# Shaping an antibody interface on ribosomal protein mL53

The binder covers a mixed surface of large ribosomal subunit protein mL53 from Monodopsidaceae: a helix bearing tryptophan and arginines, neighboring strands, and loops with aromatic and polar side chains. It is an antibody Fv, with heavy (HC) and light (LC) chains each numbered sequentially.

Target: MGVRPLLRVSKAQATHLFRFITHVEISLNPWSEFRLASTREFWRAISVPRLRKANPKCVINVETHNKKVAPMVAVKYLDGSSQTFEPEKLDVVEIMSDIHQHAHVINAKYEDEGKELEA

Starting binder: VH: EVQLQESGPSLVKPSQTLSLTCSVTGVSVTDGQLNWIRKFPGNKFEYMGYIDLLGEIRYNPSLKSRISFTRDTSKNQFYLKLNSVTTEDTATYYCAINTLEIWGAGTTVTVSS VL: DVVMTQSPVSLPVSLGDQASISCRSSQSLLTGFFKDLLHWFLQKPGQSPKLLIYKASDRDSGVPDRFSGSGSGTDFTFKISRVEAEDLGVYFCFQSLSHPYTFGGGTKLEIK

Folding the sequences together gives this model.
Amino acid sequence: MGVRPLLRVSKAQATHLFRFITHVEISLNPWSEFRLASTREFWRAISVPRLRKANPKCVINVETHNKKVAPMVAVKYLDGSSQTFEPEKLDVVEIMSDIHQHAHVINAKYEDEGKELEA
Amino acid sequence: EVQLQESGPSLVKPSQTLSLTCSVTGVSVTDGQLNWIRKFPGNKFEYMGYIDLLGEIRYNPSLKSRISFTRDTSKNQFYLKLNSVTTEDTATYYCAINTLEIWGAGTTVTVSS
Amino acid sequence: DVVMTQSPVSLPVSLGDQASISCRSSQSLLTGFFKDLLHWFLQKPGQSPKLLIYKASDRDSGVPDRFSGSGSGTDFTFKISRVEAEDLGVYFCFQSLSHPYTFGGGTKLEIK
Repeated sequence: MGVRPLLRVSKAQATHLFRFITHVEISLNPWSEFRLASTREFWRAISVPRLRKANPKCVINVETHNKKVAPMVAVKYLDGSSQTFEPEKLDVVEIMSDIHQHAHVINAKYEDEGKELEA
Repeated sequence: EVQLQESGPSLVKPSQTLSLTCSVTGVSVTDGQLNWIRKFPGNKFEYMGYIDLLGEIRYNPSLKSRISFTRDTSKNQFYLKLNSVTTEDTATYYCAINTLEIWGAGTTVTVSS
Repeated sequence: DVVMTQSPVSLPVSLGDQASISCRSSQSLLTGFFKDLLHWFLQKPGQSPKLLIYKASDRDSGVPDRFSGSGSGTDFTFKISRVEAEDLGVYFCFQSLSHPYTFGGGTKLEIK
């Protein structure tokens, strides 16, 4: 991967954007040959207390398995859209940037329509 | 090949602490999810909890005040301690990895005077 | 806790019969990614449990085609299309969505 523009947001903005996520799925074989660093870092990043408190309704499912398949990260948003990532091929910063960009679009729609996030 | 084997006492007196060892071969205990499960007489299973690859531990709330998990990376072992046992803790104890794809052979523990 | 109810408790069959086992959960096991975190195990006499079906319908590696799972949400079915002698034992459903994870009460598959 060459140089790729990344969206960087403040910690407060990242916390707000996380409220647009309804589901996170992480799947990995911890003993596989595949690179797992981005998957582990992503899991840790979304598990911090600040994000858990900001969005306690977000369902986070982590599957650890013994199958010979590459790790996977999936995210579903409030508008029903979803993204799937190949964390073997991406750094955690790239994954987070893509998530924040997607959530930012949804946030912009809420603001344009005068909608408010529910608790 | 990944293999798990439980070991520990077969007989424990009420009020004592039950200590069990899960010995793991073929993979590292630090890199996966490790689980304890027990099977009571009468074919009833109880999931006791896990330690995940991030090192976070989650116990079954029914056991939270009495149970602890630890592991030793140099011996590649995963441990269970269950305090203040009663006859209701008589069961076969299993360790298993990840989403219970591979189980140990099990070790039967009787709690009796 | 999520209650997992299996039926029947005992299922006598002849070799070659179809067998069907039901598992009902007190809460939906469906994730937002349309996967049910419901799994099926077999424990043969004197052996450890063995995973057969994961996520309601996916066969684990090496599990024969005669084993299948179906259902979604709260109602799940496990089937054996043609029972063989090595299929005898106790079958359990297990949910891994809501902590504490829970097992069904088991269904003993036995010869008539």

All structures and binding outcomes here are computed estimates, and none has been measured. Each variant is built on and compared with the baseline, the best design so far. Residues marked HC or LC are the binder's; unmarked residues are the target's.

## 1. HC G32N + L53V

HC Gly32, in CDR-H1, grazes Pro30 and Trp31, while HC Leu53, in CDR-H2, rests against Pro30, Trp43 and Thr64. Predicted affinity for this variant drops sharply. No reliable binding geometry emerges. Asparagine may crowd the glycine's space, or valine may lack leucine's reach.

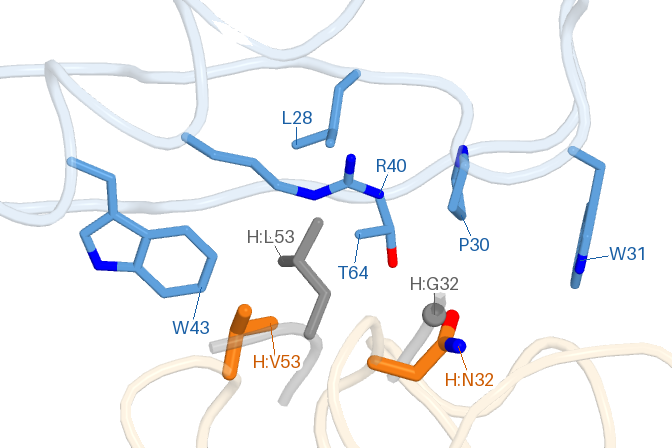
HC G32N + L53V near Pro30, Trp31, Trp43 and Thr64, with old side chains gray, new ones orange and target residues blue. Each close-up shows one of several predicted models, with close polar atoms joined by dashes; only those that persist from model to model count as bonds in the text.

## 2. HC D31E

HC Asp31, in CDR-H1, lies against Trp31 in a target loop. Introduced into the binder, D31E leaves predicted affinity essentially conserved. Glutamate keeps both the charge and the contact, so its extra length seems to add little. The baseline retains aspartate.

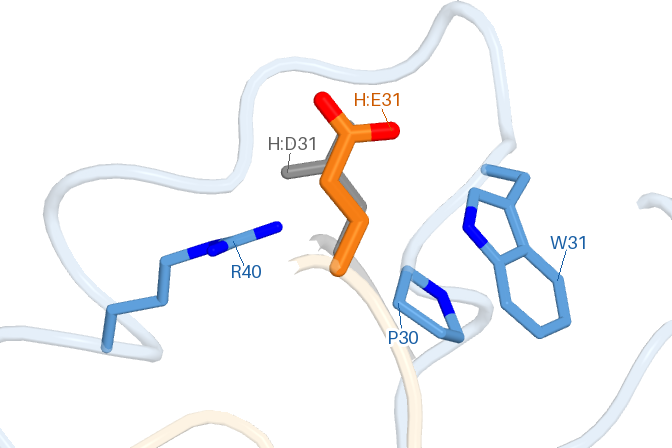
HC D31E beside Pro30, Trp31 and Arg40.

## 3. HC D31L + L54D

HC Asp31 touches Trp31, and HC Leu54, in CDR-H2, leans on the helix at Trp43 and Arg44. Once these mutations are introduced, the binder is predicted to be much weaker. Its placement becomes uncertain. Aspartate might complement arginine, but probably covers the tryptophan ring poorly; D31L could also contribute.

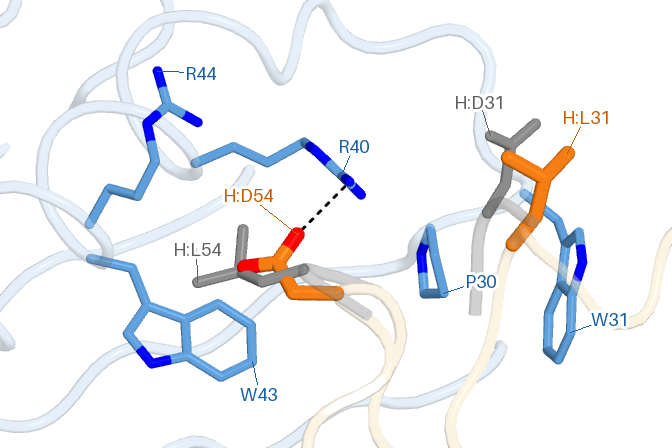
HC D31L + L54D with Trp31, Trp43 and Arg44.

## 4. HC D52Y + L53Q

HC Asp52, in CDR-H2, touches Trp43, and HC Leu53 spans Pro30, Trp43 and Thr64. Predicted affinity goes down. Tyrosine still meets Trp43. Glutamine touches Trp43 and hydrogen-bonds to Arg40, but leaves Pro30 and Thr64. The new bond may not repay the lost packing, though tyrosine's bulk could also be responsible.

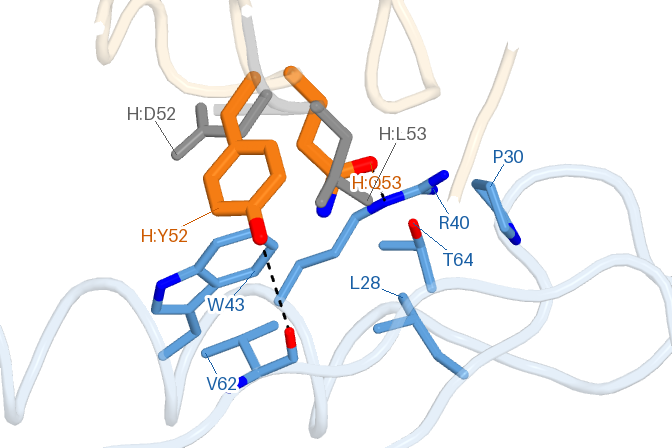
HC D52Y + L53Q among Pro30, Arg40, Trp43 and Thr64.

## 5. HC I97F + LC G32A

HC Ile97, in CDR-H3, contacts Trp31, and the backbone of LC Gly32, in CDR-L1, hydrogen-bonds to Lys76. Together, the mutations give an improved predicted affinity, and this becomes the baseline.

Phenylalanine sets an aromatic ring against Trp31, while alanine trades the Lys76 bond for contact with His23. HC Val2 reaches Trp31, HC Leu53 reaches Leu28, and HC Asp31 swaps packing against Trp31 for a backbone hydrogen bond. HC Glu101 loses its His65 contact and its bond to the Asn66 backbone. Better nonpolar coverage is a plausible reason for the gain, but neither mutation can be credited alone.

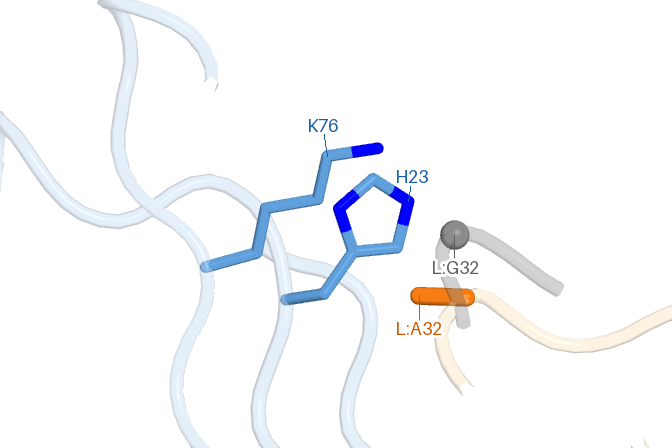
LC G32A next to His23 and Lys76.

## 6. HC D52E + L53I

HC Asp52 contacts Trp43, and HC Leu53 now touches Leu28, Pro30 and Trp43. With both replaced, the binder is expected to be far weaker. The complex cannot be modelled with confidence. Both mutations conserve chemistry, which suggests that length or branching matters in this part of CDR-H2.

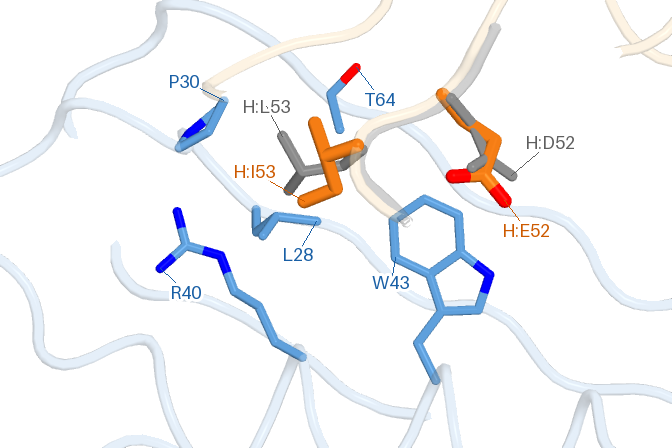
HC D52E + L53I near Leu28, Pro30 and Trp43.

## 7. HC D31F + L54E + I102Y

HC Asp31 bonds to Trp31 through its backbone, HC Leu54 covers Trp43 and Arg44, and HC Ile102, in CDR-H3, touches Trp31. Predicted affinity falls steeply.

Yet phenylalanine and tyrosine both contact Trp31, tyrosine hydrogen-bonds to Asn66, and glutamate forms salt bridges with Arg40 and Arg44 while touching Trp43. CDR-H3 gains further hydrogen bonds, but the HC Val2–Trp31, HC Leu53–Leu28 and LC Ala32–His23 contacts disappear. The contacts do not readily explain so large a loss, although exposed salt bridges often barely repay the cost of shedding water.

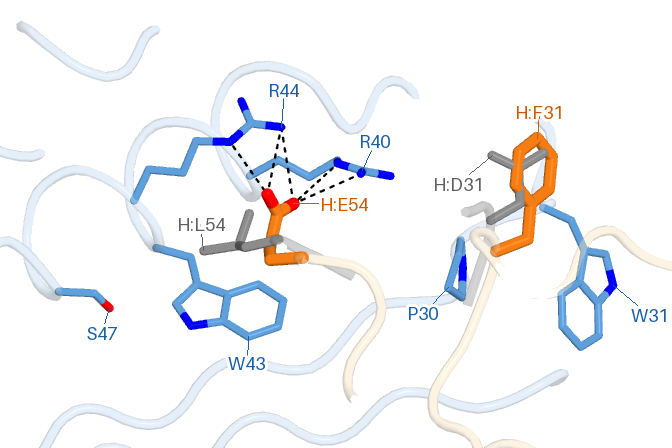
HC D31F + L54E with Trp31, Arg40, Trp43 and Arg44.

## 8. HC L54A

This mutation trims HC Leu54, which lies over Trp43 and Arg44, to a methyl group. Predicted affinity is severely compromised, and no dependable docking remains. As a single mutation, it isolates the leucine's importance. A sizeable nonpolar side chain appears necessary here, which also fits the aspartate and glutamate variants.

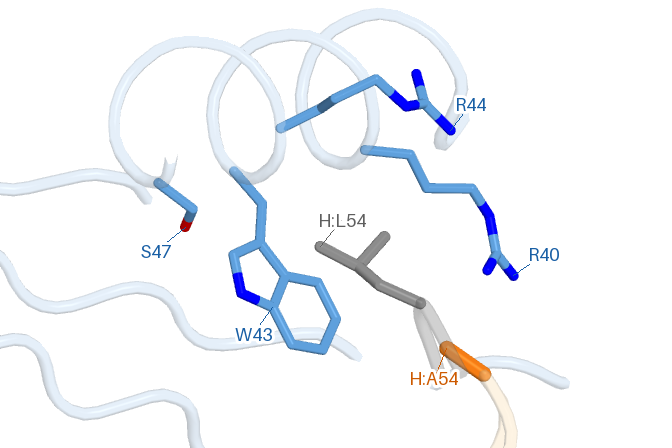
HC L54A facing Arg40, Trp43, Arg44 and Ser47.

## 9. LC Y54L + L97D

LC Tyr54, in the framework, hydrogen-bonds to Glu63 and lies along Lys67; LC Leu97, in CDR-L3, only brushes Asn61. Once both are mutated, the binder becomes much weaker in the prediction, with no trustworthy placement. Losing tyrosine's ring and hydroxyl may matter, as may adding a charge at the interface edge.

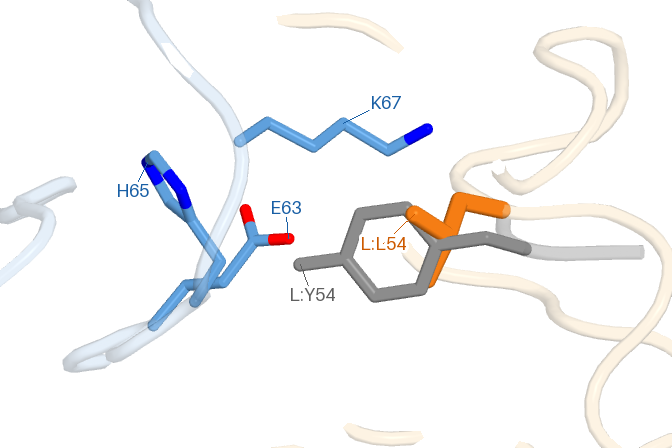
LC Y54L near Glu63, His65 and Lys67.

## 10. HC D31L + N98V

HC Asp31 makes its backbone bond to Trp31, and HC Asn98, in CDR-H3, sits against Thr64. Computed affinity goes down a long way, and the binding mode is unresolved. Valine cannot form the side-chain hydrogen bonds that asparagine makes here in the starting design. However, D31L also appears in variant 3, so it remains a suspect.

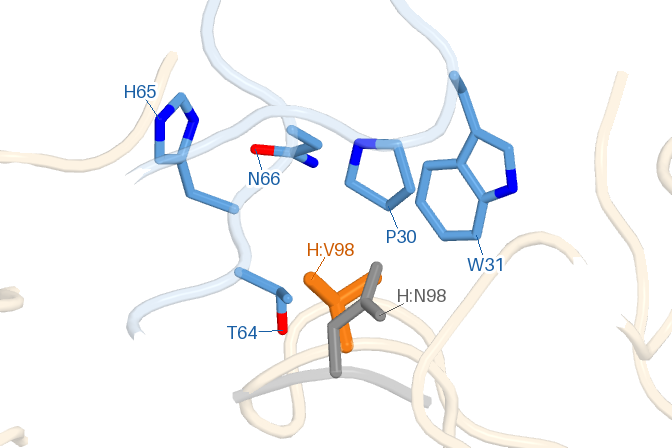
HC N98V beside Thr64, His65 and Asn66.

## 11. LC L29V

LC Leu29, in CDR-L1, has no lasting contact with the target. Introduced into the binder, L29V improves predicted affinity and is carried forward.

Valine makes no steady contact either, but LC Lys35 gains a salt bridge with Glu25 and LC Phe33 gains contact with His23. The LC Phe33–Ser82 contact and LC Tyr54–Glu63 bond are lost. The smaller residue probably acts indirectly, adjusting how the loop meets the strands.

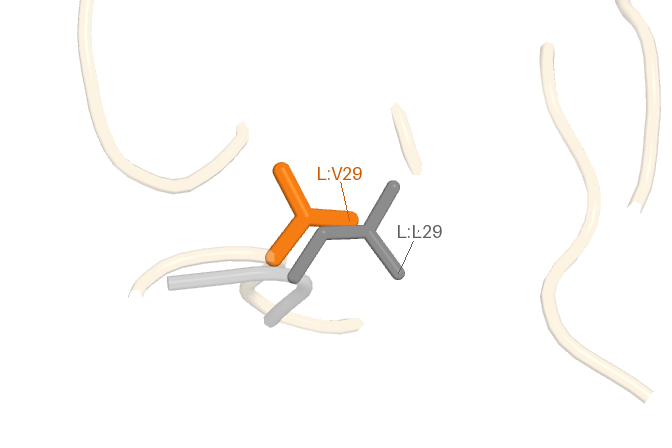
LC L29V, with no target residue close enough to draw.

## 12. HC L34W + E101D + LC S96D

HC Glu101, in CDR-H3, now touches His65, bonds to the Asn66 backbone and forms a salt bridge with Lys67. HC Leu34 and LC Ser96 have no persistent target contacts. This combination makes a tighter predicted binder and becomes the baseline.

HC Asp101 keeps the salt bridge and hydrogen-bonds to Asn66; the other new residues still lack steady contacts. HC Phe97 reaches Asn66, and HC Asn98 gains bonds to Thr64 and the His65 backbone. HC Asp31, HC Asn98 and HC Ile102 lose their interactions with Trp31. The shorter acid may seat CDR-H3 better, but either accompanying mutation could help indirectly.

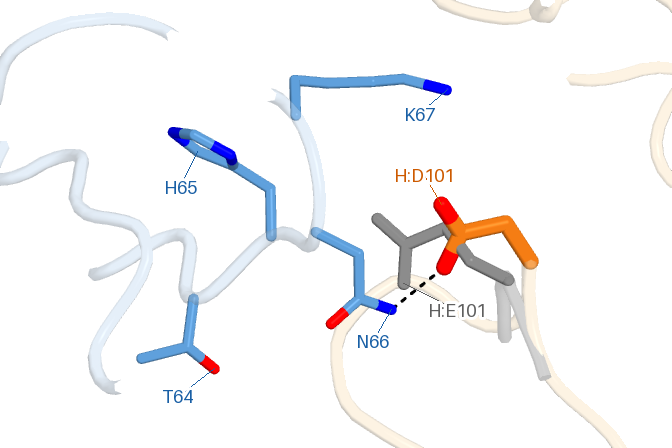
HC E101D alongside His65, Asn66 and Lys67.

## 13. HC D52E + T99Y + I102W

HC Asp52 touches Trp43 and HC Ile102 touches Asn66. HC Thr99, in CDR-H3, contacts Glu63 and His65 and pairs backbone to backbone with Thr64. Predicted affinity declines sharply, leaving no credible complex. Large rings may disrupt the close backbone pairing, although D52E, shared with variant 6, could be the cause.

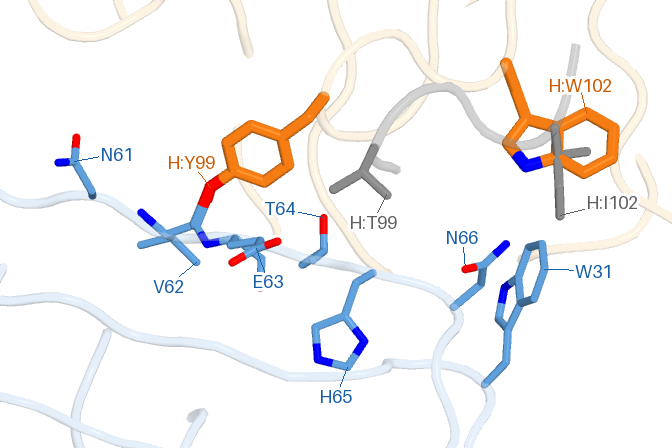
HC T99Y + I102W around Glu63, Thr64, His65 and Asn66.

## 14. LC F34G

LC Phe34, in CDR-L1, does not consistently touch the target. Removing its side chain gives about the same predicted affinity. Glycine also stays clear, while LC Ala32 gains a backbone bond to Lys76. The ring seems dispensable, but the baseline keeps it.

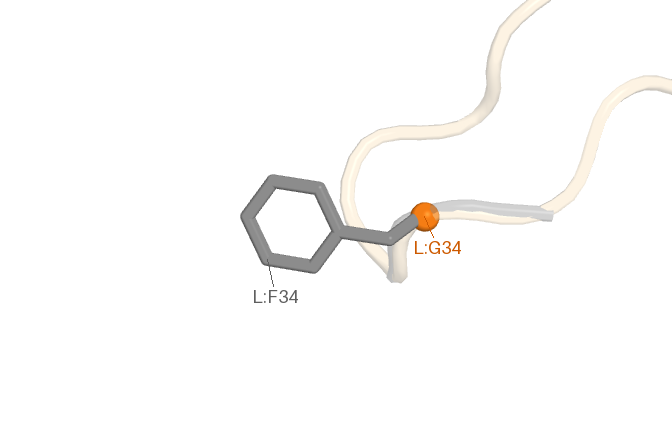
LC F34G, with no target residue near enough to show.

## 15. HC L53V + LC F33L

HC Leu53 contacts Pro30, Arg40, Trp43 and Thr64. LC Phe33, in CDR-L1, spreads across His23, Glu25, Ala74, Val75 and Lys76. With these mutations, the binder is predicted to be weaker. Valine retains only Pro30 and Trp43, and leucine only Glu25 and Ala74. Both cover less surface, so either may contribute.

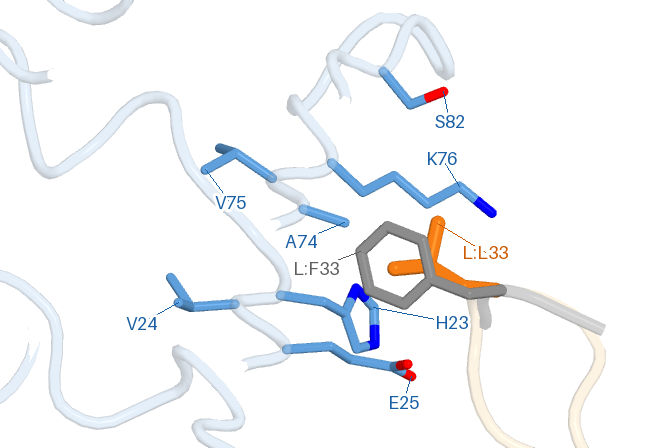
LC F33L over His23, Glu25, Ala74, Val75 and Lys76.

## 16. HC D101F + LC F33W + L37D

HC Asp101 engages Asn66 and Lys67, LC Phe33 covers the strands, and LC Leu37, in CDR-L1, skims Asn61. Predicted affinity goes down greatly, and the binder's position is uncertain. D101F necessarily removes the salt bridge, tryptophan may be too large for its site, and L37D adds a charge; their effects cannot be separated.

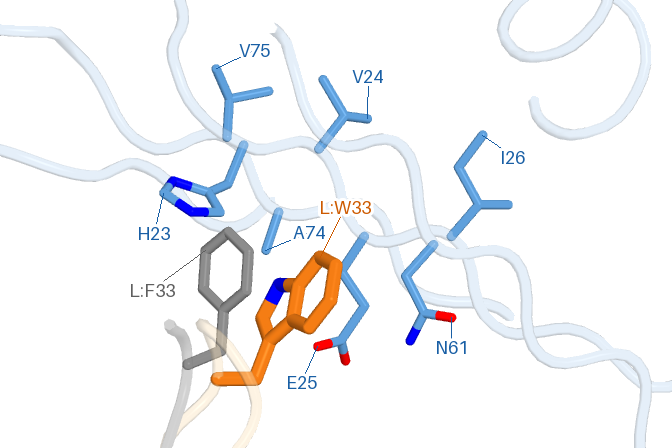
LC F33W, laid onto the baseline's pose, near His23, Glu25, Ala74 and Val75.

## What the predictions favor on mL53

The best design is variant 12, carrying HC L34W + I97F + E101D and LC L29V + G32A + S96D. Its modelled interface is confident, and it is predicted to bind far better than the starting Fv.

Final binder: VH: EVQLQESGPSLVKPSQTLSLTCSVTGVSVTDGQWNWIRKFPGNKFEYMGYIDLLGEIRYNPSLKSRISFTRDTSKNQFYLKLNSVTTEDTATYYCAFNTLDIWGAGTTVTVSS VL: DVVMTQSPVSLPVSLGDQASISCRSSQSVLTAFFKDLLHWFLQKPGQSPKLLIYKASDRDSGVPDRFSGSGSGTDFTFKISRVEAEDLGVYFCFQDLSHPYTFGGGTKLEIK

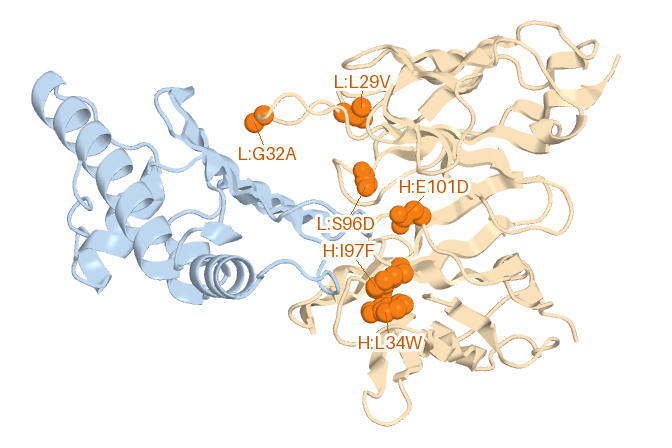
The final complex, with the target pale blue, the binder pale orange and mutated side chains as orange spheres.

At the helix, the predictions favor nonpolar coverage of Trp43 and Arg44 by HC Leu54, the clearest individual requirement. Beside it, they favor HC Asp52 and HC Leu53, although these were only changed in combinations.

At the loops, the preferred arrangement places aromatic HC Phe97 against Trp31, with HC Val2 and HC Val27 alongside. Compact polar HC Asn98 and HC Thr99 hydrogen-bond along Thr64 to Asn66. Acidic HC Asp101 and LC Asp60 pair with Lys67, which LC Tyr54 flanks.

On the strands, the predictions favor a phenylalanine-sized ring at LC 33, small LC Ala32 against His23, and LC Lys35 and LC Lys55 opposite Glu25 and Glu63. Valine at LC 29 appears to help without touching the target.

The changes to avoid are shrinking HC Leu54 and, on the less certain evidence of combined mutations, making it acidic, reshaping its neighbors, or crowding HC 99, 101 and 102 with large rings. Extra hydrogen bonds or salt bridges do not by themselves ensure better predicted binding.